Student: What are we starting from?

Tutor: The target is a FAS1 domain-containing protein from Brassicaceae: MISGDSFEDWSEAFLTTNDEVNGLSLTSTLFLPKTSVAGINATSRLVASYHIVPQCLNFSDISLMQPLSRLPTLLNGNSIVITNNSASDFTLDGVLISEPDLFVSPSIVIHRIASPFNFSHYGGDCRKCP

The binder is this nanobody: QVQLVESGGGLVQAGGSLRLSCAASGNTGFIRITGWYRQTPGSQRELVATIVLVKGEEAGNTNYVDSVKGRFTISGDNAKNTVYLQMSSLKPEDTAVYYCNLDALELFNLREYDYWGQGTQVTVSS

Folding the sequences together gives this model.
């Protein structure tokens, strides 16, 4: 068994069987970018954590939020910001939700986004920076 | 690596039914977008139906092109890594080579894999 690429194992434990990381009973929203952008691998866990909100939010839930509202992520101290809430051009951190509601279930909601979020540029709601 | 094997094609009279299968071997990733496409000679492949499956979830989200809505049903069996296309009320216009495509996404490395089957012929006689 190859153990060096266990990011898939971590995500499976998080999403399917073990809620220790979530703390909120395995419900989450995943924002998955198109993979046309290579090179996200070096800090994949931090990047992935910023793409997960520990609450199920389908598009109709998100579409009711006002601009500048924030969605807390699994990357502690960092949240995604609603930057445009128009029905045809809904953006988070300046990134378009390209395929809303790609997958919807009671335990997980998945939206496709046009490009990866960059928490270095947008994750500026740190209430207490280290 | 993933290999996709289509089966279930053949010759059928108009109004008949066929069930296509797309079996995947190997590790198919955490999020799997499986599509059926079809192609006639001289044309580009066109999408017919898609299903999005997530490991650990029973149900998938499905979408269809208008020309097959109500006649075709796509479904998945996560335990067998197999996706089906049930085709009913078949018309001569449905004659084509049907291909399955798997677009598999690994969650935390954001790596996407794009696999195609070899195709299976469906011929609907009038």
């Amino acid at each position: 068994m190859i153990s060096g690429d266990s990011f898939e194992d971590w995500s499976e434990a998080f999403l399917t069987t073990n809620d220790e990381v979530n703390g909120l009973s395995l419900t989450s929203t995943l924002f998955l970018p198109k993979t046309s952008v290579a090179g996200i691998n070096a800090t994949s866990r931090l990047v992935a954590s910023y793409h997960i909100v520990p609450q199920c939010l389908n598009f109709s839930d998100i579409s009711l939020m006002q601009p500048l509202s924030r969605l807390p992520t699994l990357l502690n101290g960092n949240s995604i910001v609603i930057t445009n809430n128009s029905a045809s051009d809904f953006t988070l951190d300046g990134v378009l939700i390209s395929e809303p509601d790609l997958f919807v279930s009671p335990s997980i909601v998945i939206h496709r986004i046009a490009s990866p979020f960059n928490f270095s540029h947008y994750g500026g709601d740190c209430r207490k920076c280290p | 690596q993933v290999q996709l094997v289509e089966s279930g094609g053949g010759l059928v009279q108009a109004g008949g039914s066929l069930r296509l299968s797309c079996a995947a071997s190997g590790n198919t990733g955490f999020i799997r977008i499986t599509g059926w496409y079809r192609q006639t000679p001289g044309s580009q492949r066109e999408l017919v139906a898609t299903i999005v499956l997530v490991k650990g979830e029973e149900a998938g989200n499905t979408n269809y092109v208008d020309s097959v809505k109500g006649r075709f049903t796509i479904s998945g069996d996560n335990a067998k890594n197999t996706v089906y296309l049930q085709m009913s009320s078949l018309k001569p216009e449905d004659t084509a080579v049907y291909y399955c495509n798997l677009d598999a996404l690994e969650l935390f490395n954001l790596r996407e894999y794009d696999y195609w089957g070899q195709g299976t012929q469906v011929t609907v006689s009038s």

Numbering runs sequentially along each chain, without an antibody scheme. Every structure and binding outcome here is computed, with nothing measured.

Student: How does the nanobody sit?

Tutor: In CDR2, V52 lies against target L102 and F103, V54 against F103, and E57 hydrogen-bonds to target S105 and S107. Framework N61 hydrogen-bonds to the target's L102 backbone. In CDR1, F30 meets target L15, and I31 meets target L32 and I110. In CDR3, F108 rests on target F7 and L110 on target P33. This design is our first baseline.

Student: What does F108Y/N109D do in CDR3?

Tutor: It is predicted to be neutral, so the baseline stays. The pose shifts and the ring at 108 moves from target F7 to E8, while 109 only grazes target S44, charged or not.

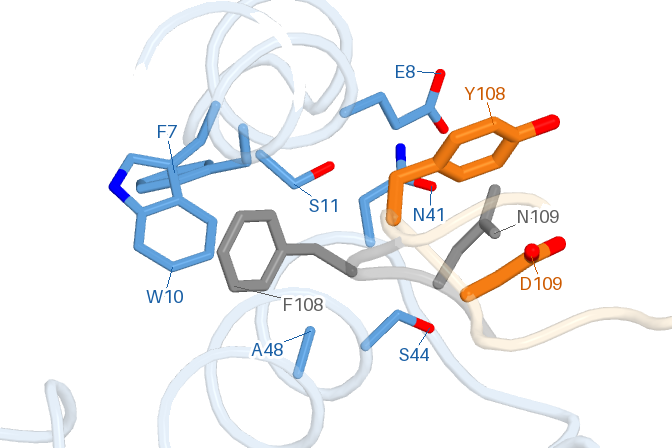
F108Y/N109D near target F7, E8 and S44, with old side chains gray, new ones orange and target residues blue. In every panel, a dashed line is a polar contact in that particular model; the text follows the consensus of the predictions, so the two can differ.

Student: And V52G in CDR2?

Tutor: That mutant is predicted to bind worse, and has no reliable pose. Glycine removes the side chain covering target L102 and F103, probably costing hydrophobic packing and loosening the loop.

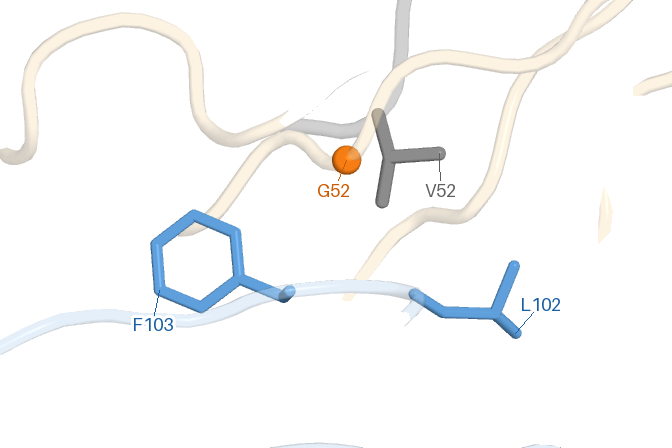
V52G beside target L102 and F103.

Student: What about V54L/F108Y/N109Y?

Tutor: It is expected to reduce affinity. The binder's contacts with target F103, F7 and S44 cannot be followed, because no dependable pose emerges. Any of these enlarged side chains could be responsible.

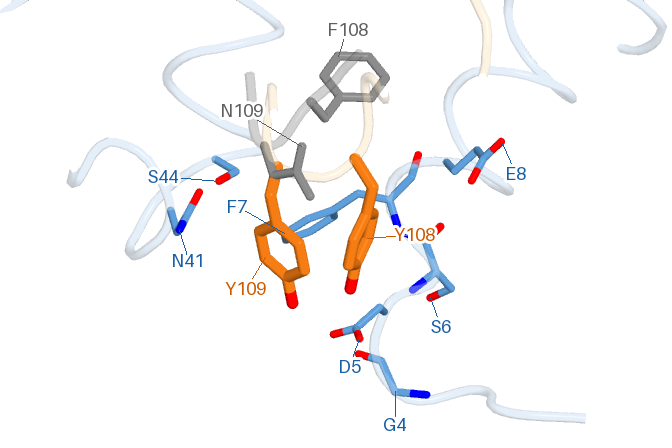
F108Y/N109Y laid onto the earlier pose, near target F7, E8 and S44.

Student: How does V54M/E112Q fare?

Tutor: The pair is predicted to be deleterious, again with an uncertain pose. Methionine lengthens the side chain facing target F103, and glutamine removes a CDR3 negative charge near target R112. Their effects cannot be separated.

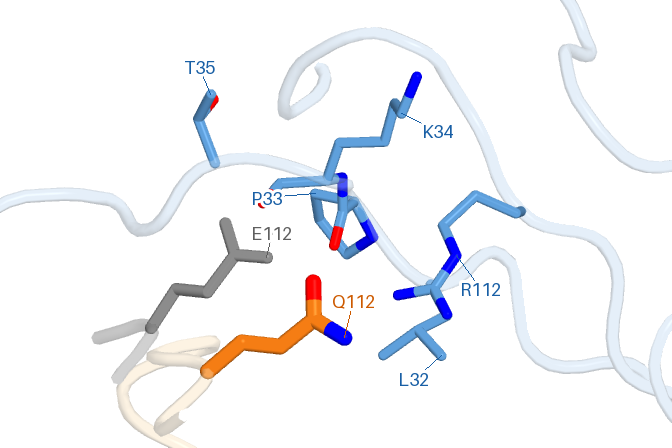
E112Q near target T35 and R112.

Student: And I31V/L53Q/F108Q?

Tutor: This mutant is predicted to bind better and becomes the baseline. The pose shifts, and Q108 meets target D9 where phenylalanine met F7. The smaller V31 only brushes target L32, L102 and I110, while CDR2 position 53 has no lasting contact before or after. These contacts neither explain the gain nor single out a mutation.

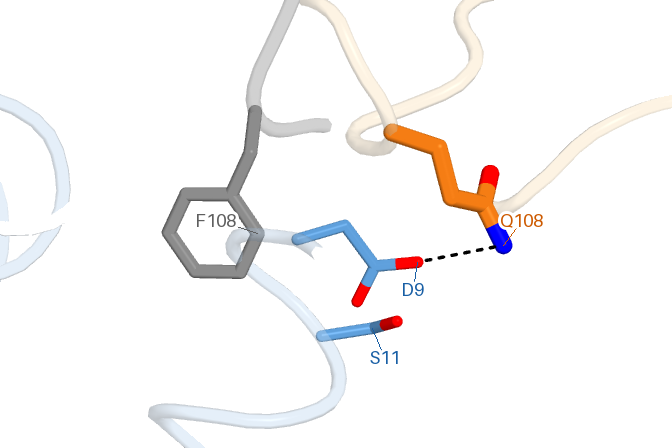
F108Q near target D9 and S11, with the old binder laid onto the new pose.

Student: What happens with L110Q/R111F in CDR3?

Tutor: It is predicted to destabilize the complex. L110 lies against target W10, P33 and V37, whereas glutamine merely skims S36. Position 111 loses its light touch on target S36 and V37. Binder F30 gains target S11 and F14 as the pose moves, but that may not repay the lost hydrophobic packing.

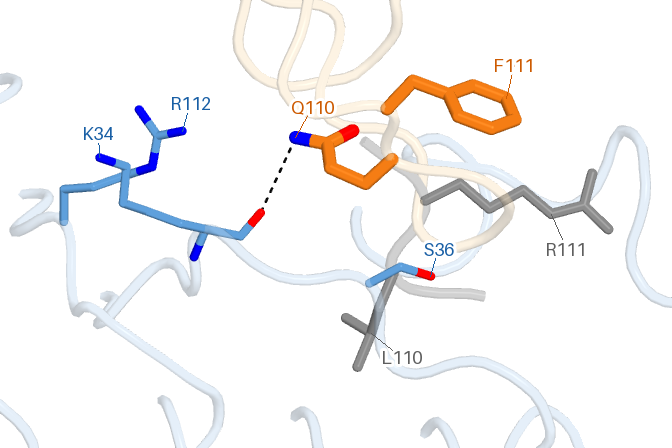
L110Q/R111F near target K34, S36 and R112, with the old binder laid onto the new pose.

Student: And N109M alone?

Tutor: It is expected to reduce affinity. N109 shares a backbone-to-backbone hydrogen bond with target V37, while methionine leans on target I40 instead. Methionine has the same backbone atoms, so it presumably repositions the loop.

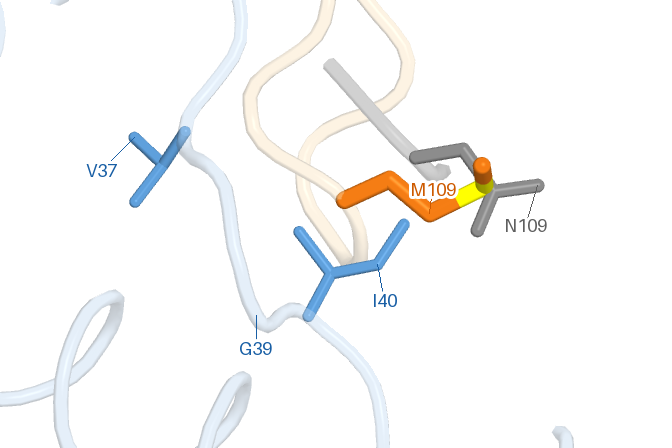
N109M near target V37, G39 and I40.

Student: What comes of L105R/L107P, also in CDR3?

Tutor: Worse binding is predicted. L105 touches target L32 and R112, and arginine loses L32 while bringing positive charge beside R112. Proline at 107 trades target W10 and L30 for E8 and D9. In the shifted pose, binder L110 leaves target P33, and binder E112 loses its salt bridge to target R112. Repulsion and a constrained backbone are both plausible causes.

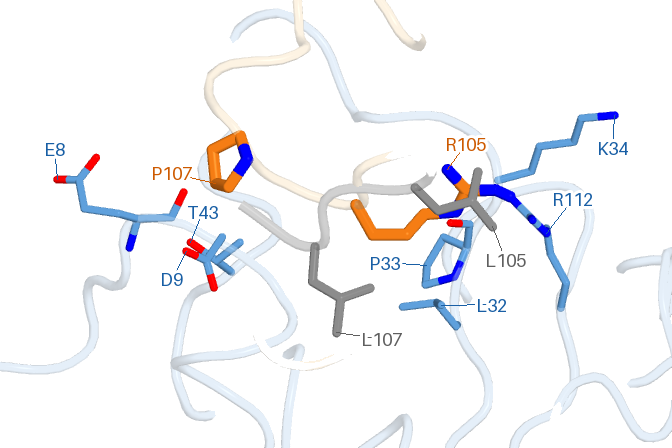
L105R/L107P near target E8, D9, L32 and R112.

Student: What about V52R?

Tutor: It is predicted to be strongly deleterious, with no trustworthy pose. A long, charged side chain probably fits poorly where valine meets target L102 and F103.

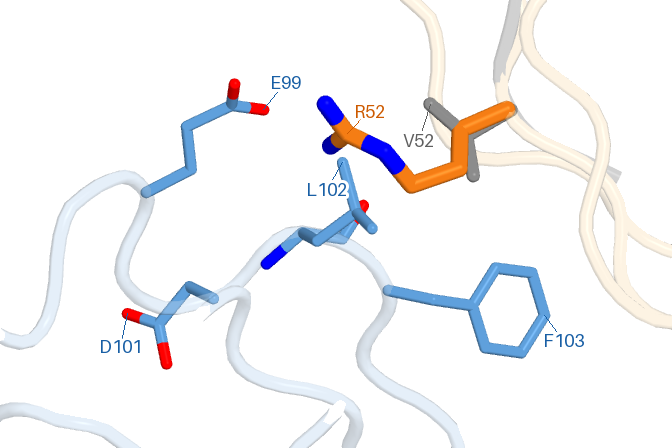
V52R laid onto the earlier pose, near target D101, L102 and F103.

Student: And I33V/K55R/Q108N?

Tutor: This mutant is predicted to bind worse. Shortening CDR1 residue 33 loses target L102, while CDR2 residue 55 gains a contact with target L15. Position 108 stays against target D9. The lost packing may matter, but no mutant isolates it.

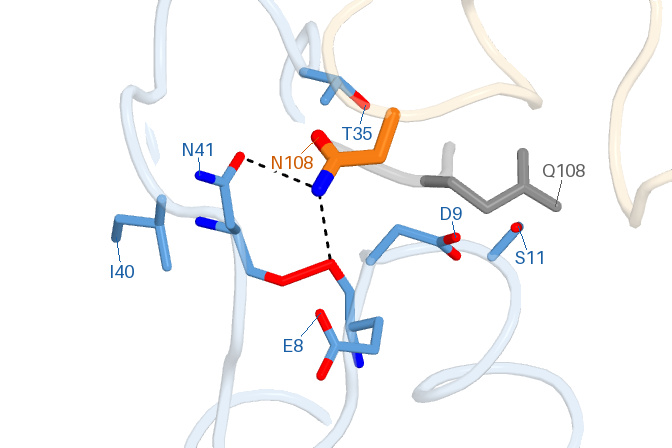
Q108N near target E8, D9 and S11.

Student: How does V54I do?

Tutor: It is expected to reduce affinity sharply. Valine sits against target F103 and I110, yet a single added methylene leaves no convincing pose. That suggests very little spare room.

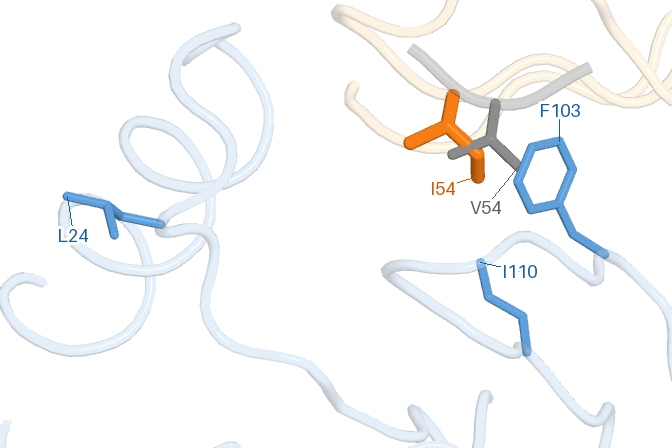
V54I near target L24, F103 and I110.

Student: And V52D?

Tutor: Far worse binding is predicted, with the pose unresolved. Aspartate is near valine's size, but burying its charge against target L102 and F103 would be costly. Alongside glycine and arginine, it suggests this site needs compact hydrophobic bulk.

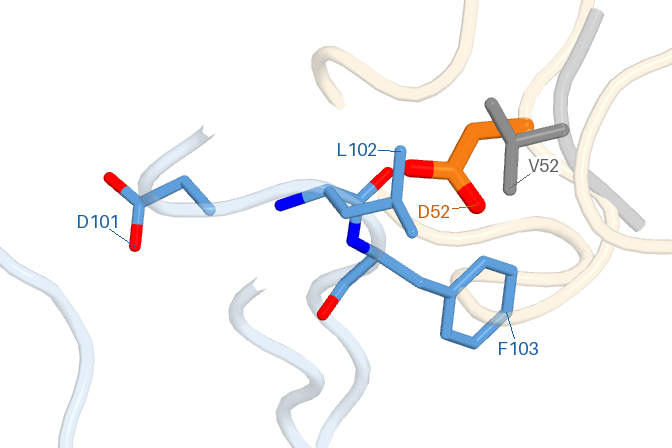
V52D laid onto the earlier pose, near target D101, L102 and F103.

Student: What does V54Y/Q108K do?

Tutor: It is predicted to destabilize the complex greatly, and gives no reliable pose. Lysine might complement target D9, which Q108 touches, but tyrosine may crowd target F103 and I110. That would fit the V54I result, though this pair cannot establish it.

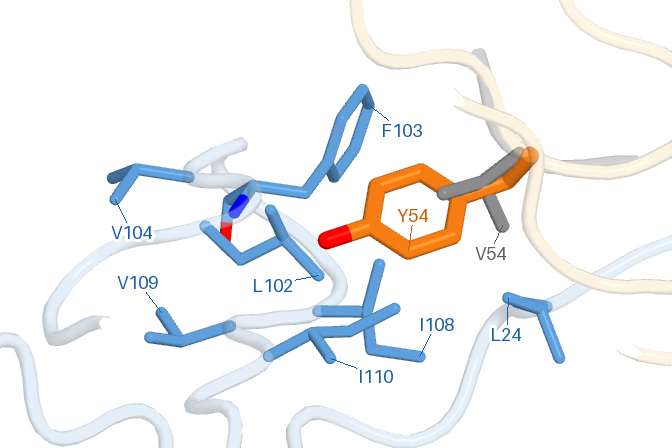
V54Y laid onto the earlier pose, near target L24, F103 and I110.

Student: And L107I?

Tutor: It is expected to enhance affinity, and joins the baseline. Leucine touches target W10 and L30, whereas isoleucine keeps L30 and reaches V21, L24 and I52. Binder F30 gains target G23, though binder I33 loses target L102. Branching nearer the backbone may fit this hydrophobic cluster more snugly.

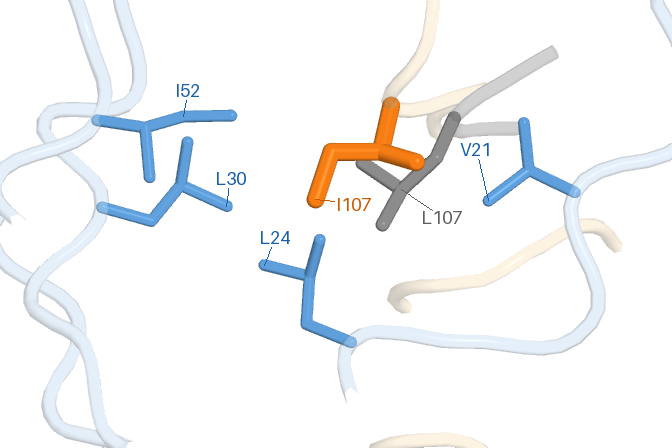
L107I among target V21, L24, L30 and I52, with the old binder laid onto the new pose.

Student: What about L105F/Q108Y?

Tutor: The pair is predicted to stabilize the complex and is carried into the baseline. F105 keeps leucine's contact with target L32 and adds R112, whose charge can suit an aromatic face. Q108, now against target V21 and R45, gives way to a tyrosine that contacts F14, T17 and R45 and hydrogen-bonds to the G23 backbone. Binder F30 gains target L24, and binder I107 swaps target V21 for N22. Either ring may contribute.

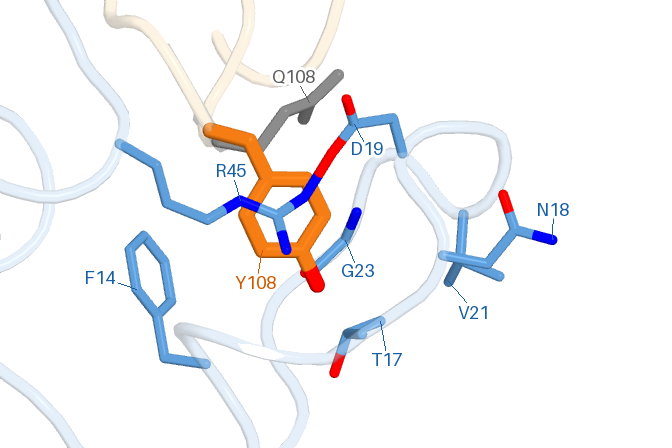
Q108Y near target F14, T17, G23 and R45.

Student: And F105Y/Y108W/N109D?

Tutor: Together they are predicted to be deleterious. Y105 keeps target L32 and hydrogen-bonds to the P33 backbone, but leaves R112. W108 retains target F14 and moves toward S11, S49 and I52, giving up T17, R45 and the G23 bond. D109 loses asparagine's faint contacts around target S44, and binder F30 and I107 both leave target N22. Blame cannot be assigned to one mutation.

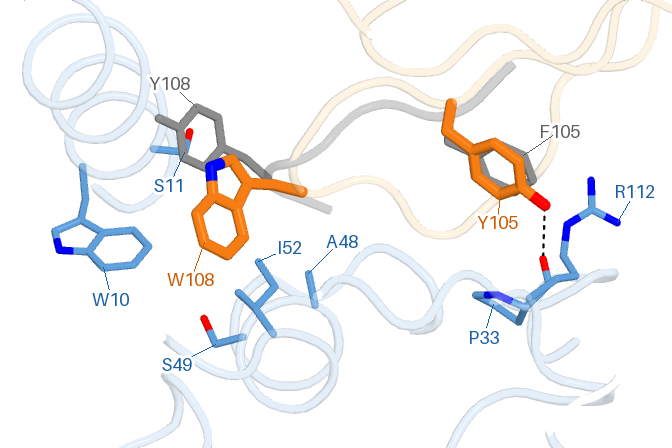
Y108W/F105Y near target S11, P33, S49, I52 and R112.

Student: How does V31L/Y108F fare?

Tutor: It is predicted to bind worse. L31 meets target L32 and I110, just as valine does. F108 keeps target F14, T17 and R45 and adds N18, D19 and E20, but loses the G23 hydrogen bond. Binder K55 gains a salt bridge to target E20, while binder F30 loses target N22 and G23. The missing hydroxyl may matter, although V31L could also contribute.

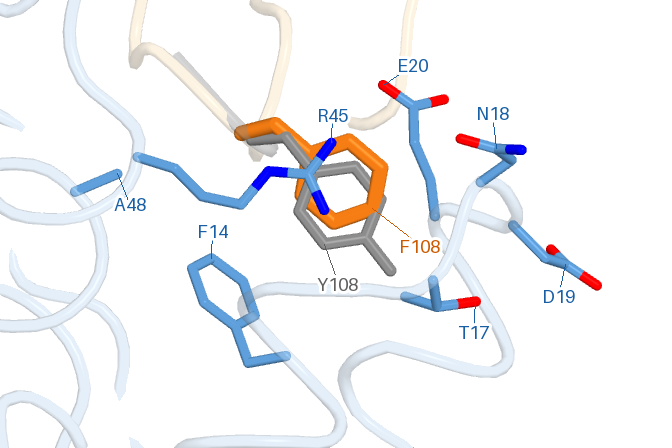
Y108F near target F14, T17, E20 and R45.

Student: Which design comes out best overall?

Tutor: The one carrying I31V/L53Q/L105F/L107I/F108Y, which has a confidently modelled interface and is predicted to bind far better than the start: QVQLVESGGGLVQAGGSLRLSCAASGNTGFVRITGWYRQTPGSQRELVATIVQVKGEEAGNTNYVDSVKGRFTISGDNAKNTVYLQMSSLKPEDTAVYYCNLDAFEIYNLREYDYWGQGTQVTVSS

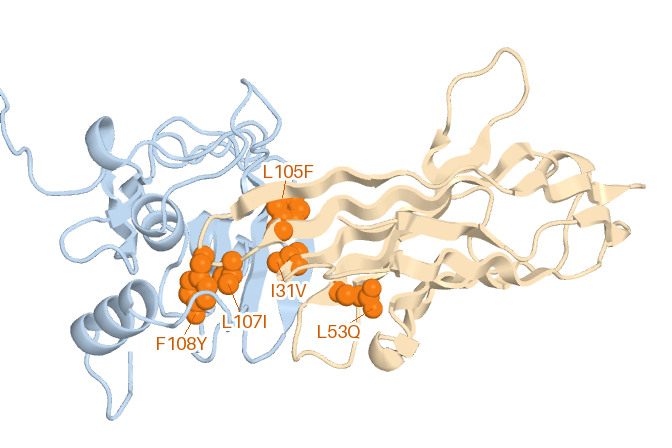
The final complex, with the target pale blue, the binder pale orange and side chains differing from the start as orange spheres.

Student: So what does this target want from a binder?

Tutor: The predictions favor valines at binder 52 and 54 against the target's L102 and F103 patch, with E57 and N61 supplying hydrogen bonds nearby. Binder F30 and V31 add hydrophobic cover over target L24, L32 and I110.

In CDR3, they favor isoleucine at 107 by target L30, and leucine at 110 on target P33. Phenylalanine at 105 and tyrosine at 108 are favored as a pair, one beside target L32 and R112, the other reaching target F14, R45 and the G23 backbone. Acidic binder residues D103 and E112 form salt bridges with target R112.

They argue against glycine or charge at binder 52, extra bulk at 54 and methionine at 109. Less certainly, since these mutations come in combination, they disfavor positive charge at 105, proline at 107, a polar residue at 110 and replacing the tyrosine at 108.